# A helical minibinder against a HigA family antitoxin

The target is a HigA family addiction module antitoxin from Micrococcales, possibly a single domain of the protein.

Target sequence: MNGFGITQNKLAVSIGVPPRRINEIVHGKRAITADTALRLGRYFGIDPQSWLNLQAHYELVLAEDRIAEKLAAITPLKVD

Starting minibinder, 78 residues: MSEEEKVSKKILKIFREEGKKFKKEYEKSDDPEKKKKGEAFEEAMNAAVDRFEKDGNPPKASLKLLEAFAEEYEKIIQ

The site on the target is mostly helical. Its nonpolar residues include L11, V26, I32, L40, F44, W51 and L54, while T7, S50, N53, H57 and Y58 can form hydrogen bonds. The binder has three helices, and at the outset it cannot be placed on the target with confidence. Nothing here is measured: the structures are predicted, and each outcome is a computational judgment of the modelled interface. Each trial is compared with the best design so far, called the reference.

## The binder's three helices

Trial 1 makes the replacement F41Y in helix 2, and computed binding stays about level. Tyrosine adds a hydroxyl to the ring, but neither version has a reliable position on the target, so there are no contacts to interpret.

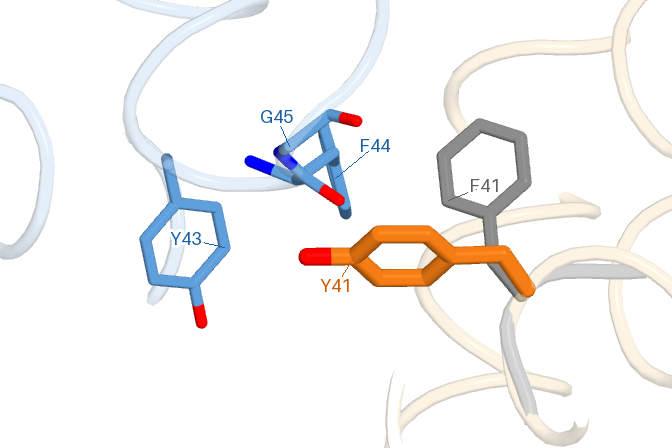
Binder replacement F41Y near target Y43, F44 and G45, with the old binder laid onto the new pose, the old side chain gray, the new one orange and target residues blue. Here and below, any dashes link polar atoms that lie close in one sampled model; only those that persist from model to model count as bonds in the text.

Trial 2 pairs K10M in helix 1 with Y73V in helix 3, and comes out behind in the prediction. One replacement removes a charge, and the other trades a large ring for a small branched group. The placement remains uncertain, so contacts cannot explain the decline.

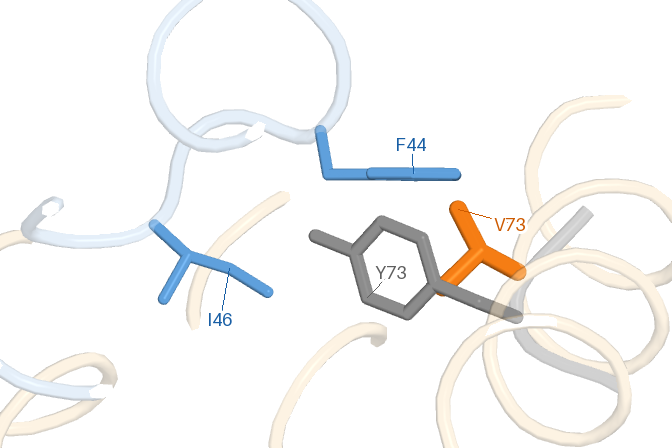
Binder replacement Y73V with target F44 and I46.

In trial 3, Y26A in helix 1 and E67K in helix 3 are predicted to be tolerated, without benefit. Removing a ring and reversing a charge still yields no trustworthy complex, and the starting design remains the reference.

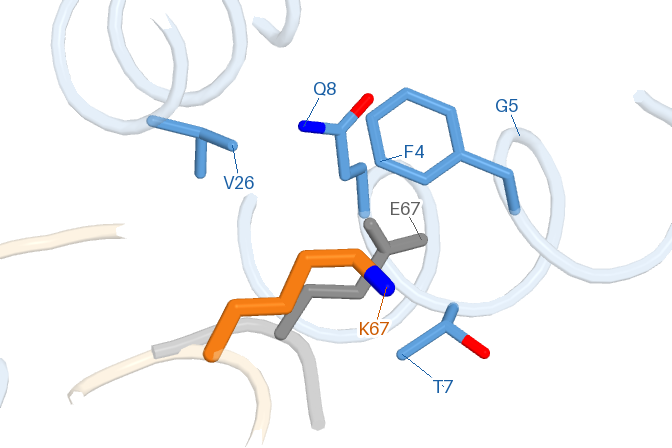
Binder replacement E67K with target F4, G5, T7, Q8 and V26.

## The binder's loop and helix 1 beside target L54, H57 and Y58

Trial 4 introduces A61G and S62G in the loop before helix 3, and computed binding goes up. The binder now has a definite position. Its G61 lies lightly against target V26, H27, G28 and Y58, and the backbone of its G62 forms a hydrogen bond to target Y58. Glycine allows backbone angles that other residues resist, which may let this loop settle close to the target. Both replacements enter the reference, their separate contributions unknown.

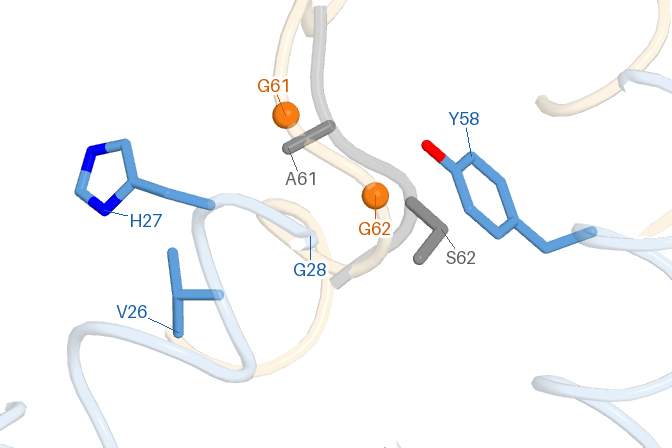
Binder replacements A61G and S62G with target V26, H27, G28 and Y58.

Trial 5 makes I14L and F15Y in helix 1, and the result is expected to be a much stronger binder. The immediate partners are unchanged: binder position 14 rests on target H57, and position 15 on target L54. The differences appear elsewhere. Binder E18 gains packing and a hydrogen bond with target N53, and binder F41 meets target S50, while the backbone hydrogen bonds from binder G62 to target Y58 and from binder K64 to target V26 disappear. These conservative replacements may adjust how the whole helix sits. They are carried forward as a pair.

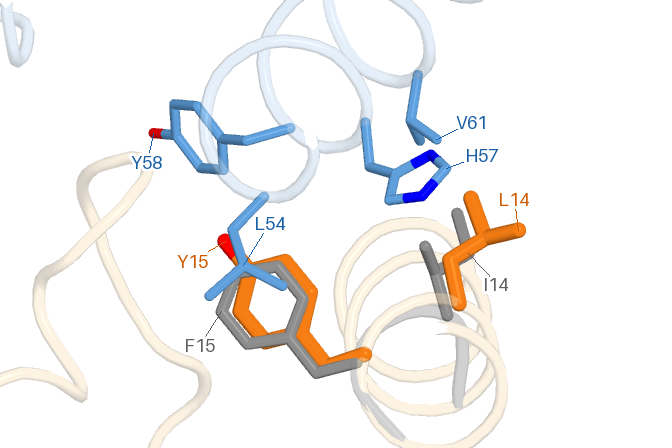
Binder replacements I14L and F15Y with target L54, H57, Y58 and V61.

## The target's nonpolar patch and the edges of the site

Trial 6 combines K21R in helix 1 with L66F in helix 3, and falls far behind in the prediction. Binder L66 lies against target L11, L40 and W51, and phenylalanine reaches V26 and F44 as well. Binder R21 forms a hydrogen bond to target S50, where lysine has no lasting partner. Meanwhile binder E18 gains a bond to target S50 and loses the one to H57. The ring may crowd a space suited to leucine, or arginine may disturb the polar network. In either case, touching more of the target does not ensure a better fit.

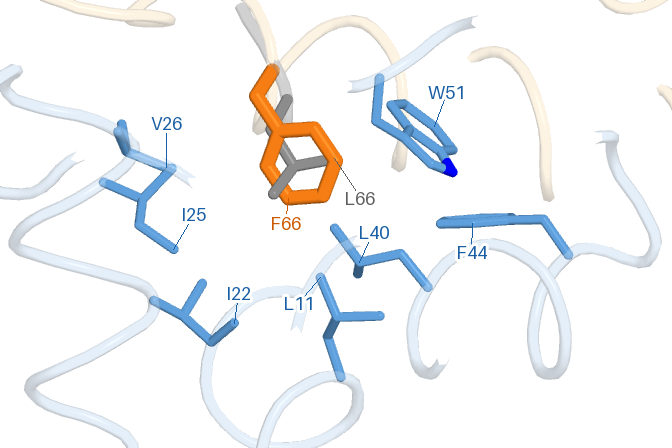
Binder replacement L66F among target L11, V26, L40, F44 and W51.

Trial 7, E3R near the start of helix 1, leaves computed binding essentially unchanged. Binder E3 sits close to the like charge of target D65, whereas arginine makes a salt bridge with D65 and a hydrogen bond to its backbone. The better pairing brings no evident gain, perhaps because water screens charges at the edge of the site. The reference keeps E3.

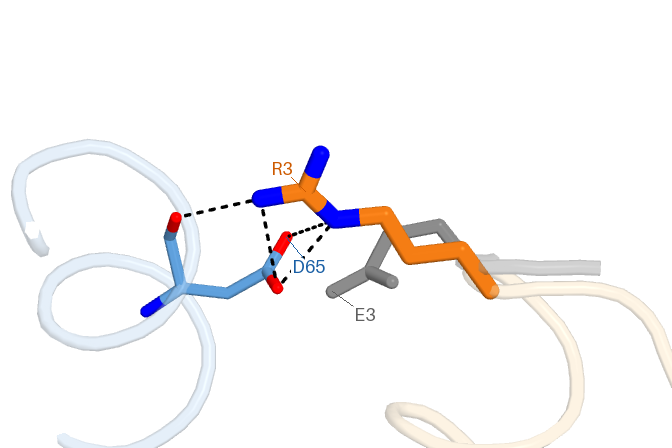
Binder replacement E3R with target D65.

Trial 8 joins E3D to the loop replacement L63W, and is inferior by the score. The shorter D3 has no persistent contact with the target. Binder L63 packs against target I25, I32 and L54, but tryptophan gives these up and rests on V26. Since position 3 tolerates even a charge reversal, the likelier cause is an indole too bulky for the leucine's place, although L63W is not tested alone.

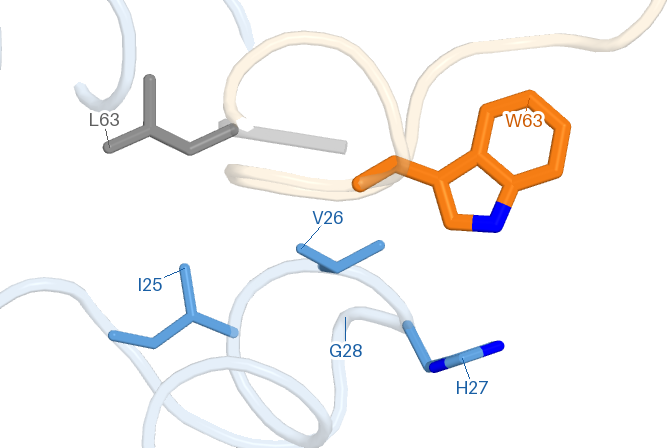
Binder replacement L63W with target I25, V26, H27 and G28, the old binder laid onto the new pose.

In trial 9, L14N in helix 1 and A70L in helix 3 are predicted to be severely damaging. Both positions keep their target partners, H57 for position 14 and L11 and F44 for position 70. However, binder K10 loses its salt bridge with target E64, and binder L63 and K64 lose their packing on target L54 and V26, respectively. Leucine may prop helix 3 away from a surface that alanine approaches closely. Asparagine, which is polar and a poor helix former, could also be responsible.

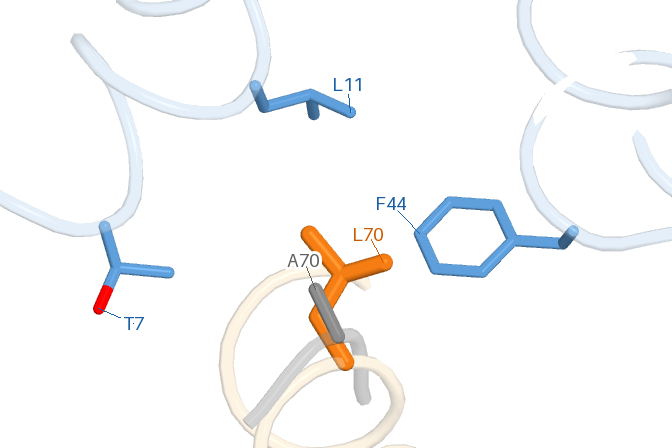
Binder replacement A70L with target T7, L11 and F44.

Trial 10 makes F22V in helix 1 and L65Q in helix 3, and comes out about even in the prediction. Binder F22 covers target I46 and S50, while valine only grazes S50. Binder L65 has only a glancing contact with target L54, which glutamine gives up. Other binder rings may compensate: Y26 takes up packing on target I46, and F41 moves from target S50 to W51. Neither replacement is kept.

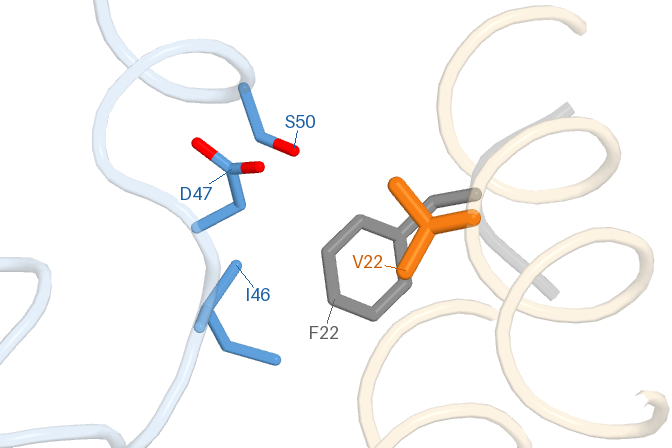
Binder replacement F22V with target I46, D47 and S50.

With G61Y in the loop and F69M in helix 3, trial 11 sends computed binding sharply down. In the reference, the backbone of binder G61 forms a hydrogen bond to target Y58, which the new tyrosine merely brushes. Binder M69 still lies on target W51, as phenylalanine does. Elsewhere, binder L63 loses contact with target L54, and binder E74 loses its hydrogen bond to target Y43. A less adaptable loop and a missing aromatic ring are both plausible causes.

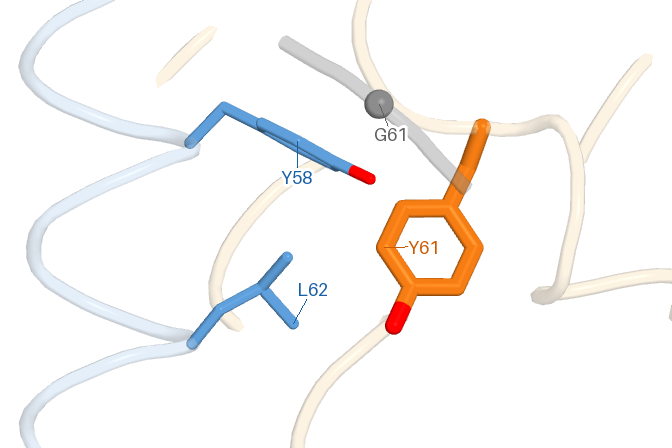
Binder replacement G61Y with target Y58 and L62, the old binder laid onto the new pose.

Trial 12 makes F69M alone, and is expected to give a much weaker binder. Here methionine scarcely reaches target W51. The bond from binder E74 to target Y43 is again lost, along with the packing of binder F41 on target S50. A rigid, flat ring probably supports the tryptophan and the surrounding interface better than a flexible chain does. F69M is thus sufficient for a large predicted loss, which leaves the effect of G61Y unresolved. The reference retains G61 and F69.

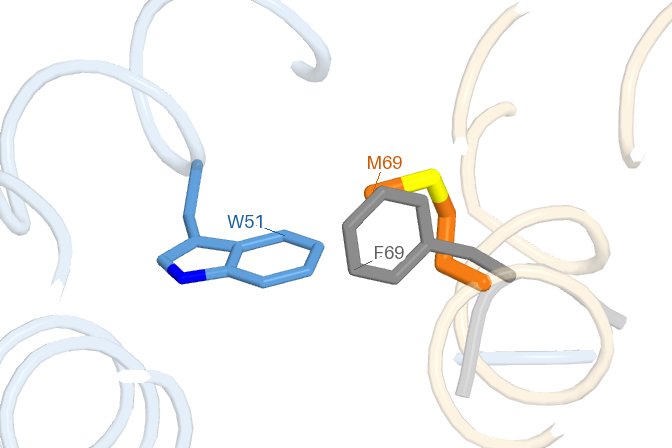
Binder replacement F69M with target W51.

## The target's backbone and polar side chains

Trial 13, K37R in helix 2, is predicted to be advantageous. Arginine preserves the lysine's packing on target G45 and adds a hydrogen bond to the backbone of target F44. Because the charge is the same, the gain probably comes from the reach and hydrogen-bonding geometry of the guanidinium group. R37 joins the reference.

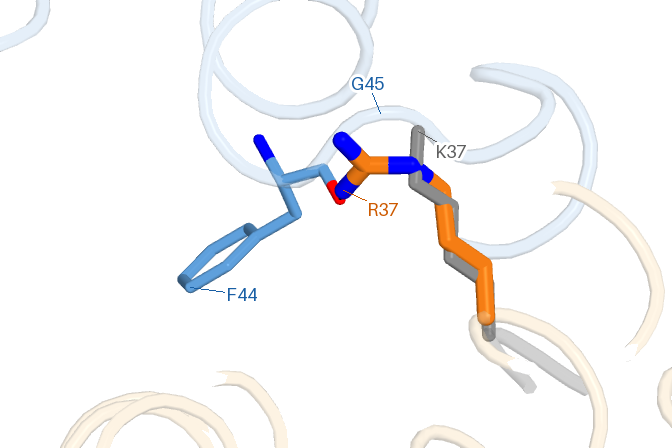
Binder replacement K37R with target F44 and G45.

Trial 14 places E18Q in helix 1, and is far inferior by the score. Binder E18 forms hydrogen bonds to target N53 and H57 and packs against N53 and L54. Glutamine retains only the L54 contact. Binder F41 also parts from target S50, and binder E71 from target T7. Glutamate and glutamine are nearly the same size, so the site appears to need the charged carboxylate, whose oxygens can both accept hydrogen bonds.

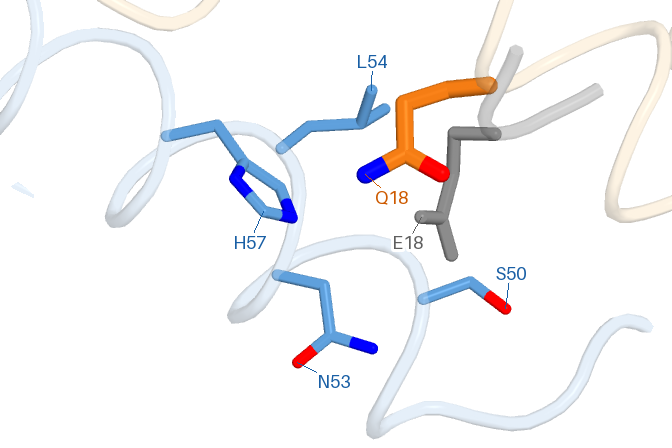
Binder replacement E18Q with target S50, N53, L54 and H57.

Trial 15 combines Y15H in helix 1 with E71D in helix 3, and computed binding goes down. Binder H15 still touches target L54, and binder D71 keeps both packing and a hydrogen bond with target T7. Elsewhere, binder M45 loses target L54, binder L63 gains target I25, and binder E18 exchanges its bond to target H57 for one to S50. The smaller ring may alter the packing around L54, though a cost from the shorter acid cannot be excluded. The reference stands.

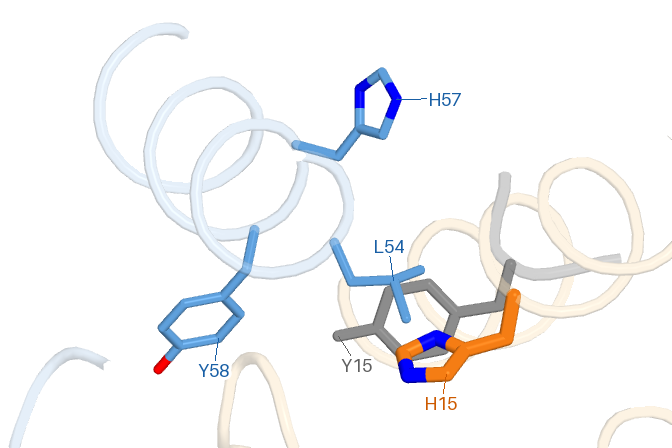
Binder replacement Y15H with target L54, H57 and Y58.

In trial 16, Y26R in helix 1 is predicted to be roughly neutral. The tyrosine forms a hydrogen bond to the backbone of target D47, and arginine bonds to that of G45 instead. One link to this target loop seems about as useful as the other, and Y26 stays.

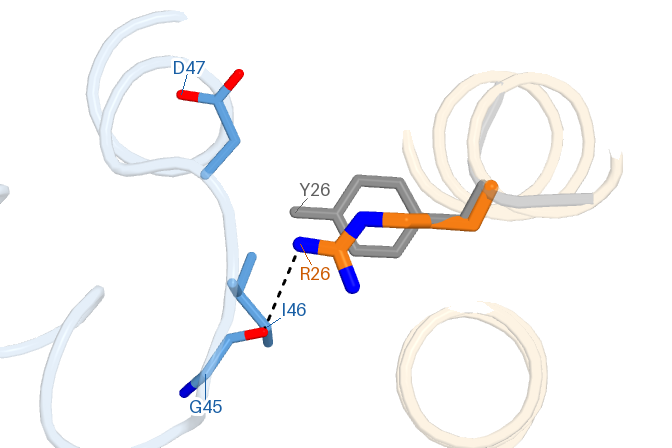
Binder replacement Y26R with target G45, I46 and D47.

Trial 17 makes K64S at the start of helix 3, and comes out far ahead in the prediction. Where lysine simply leans on target V26, serine forms a hydrogen bond to that residue's backbone. The backbone of binder P59 also gains a bond to target Y58, binder L63 reaches target Q55, and binder E18 adds a bond to target S50 while keeping those to N53 and H57. A short hydroxyl side chain may let the helix and the preceding loop sit more snugly.

The kind of bond seems to matter. A link between the backbones of binder K64 and target V26 appears in trials 6, 8, 9 and 12, all predicted losses, whereas serine makes its bond through the side chain. S64 is kept.

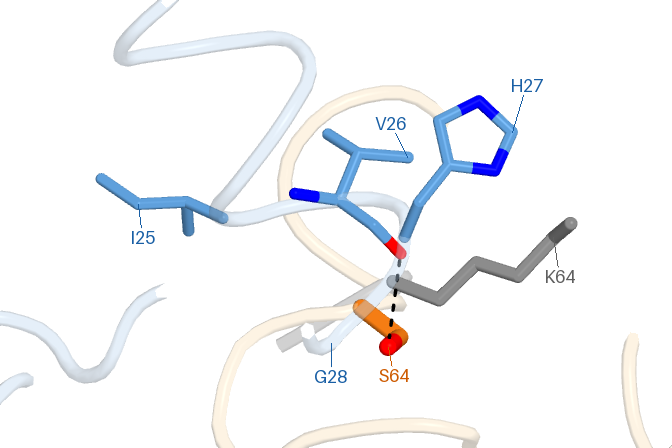
Binder replacement K64S with target I25, V26, H27 and G28.

## The whole interface

The best design overall is that of trial 17, which carries I14L, F15Y, K37R, A61G, S62G and K64S. Its interface is modelled with confidence, and it is expected to bind far more strongly than the starting design.

Final sequence: MSEEEKVSKKILKLYREEGKKFKKEYEKSDDPEKKKRGEAFEEAMNAAVDRFEKDGNPPKGGLSLLEAFAEEYEKIIQ

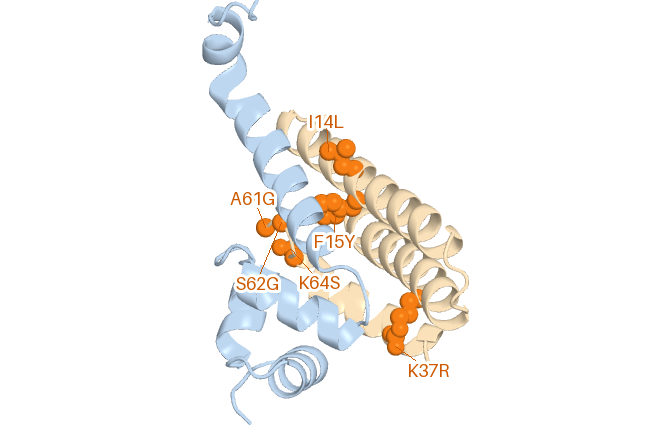
The whole final complex, with the target pale blue, the binder pale orange and the side chains that differ from the start shown as orange spheres.

Against the target's nonpolar patch, the predictions favor closely fitted hydrophobic side chains. The clearest case is the aromatic ring of binder F69 on target F44 and W51. Leucines at binder positions 63 and 66 and a small alanine at 70 complete this surface. Designs that enlarge them fare worse in the prediction, though each also carries a second replacement.

Along the target helix from S50 to Y58, the predictions favor a carboxylate at binder position 18, bonded to target S50, N53 and H57, with binder L14 and Y15 packed beside it. They also favor glycines at binder positions 61 and 62, and side chains that bond to the target's backbone: a short serine at 64 for target V26 and a long arginine at 37 for target F44.

Binder positions 3, 22, 26 and 65 appear more permissive. The replacements most clearly to avoid are F69M and E18Q, which look conservative but each cause a large computed loss. Added bulk at binder positions 63, 66 and 70 calls for caution, as do asparagine at 14 and histidine at 15, all on the weaker evidence of paired replacements.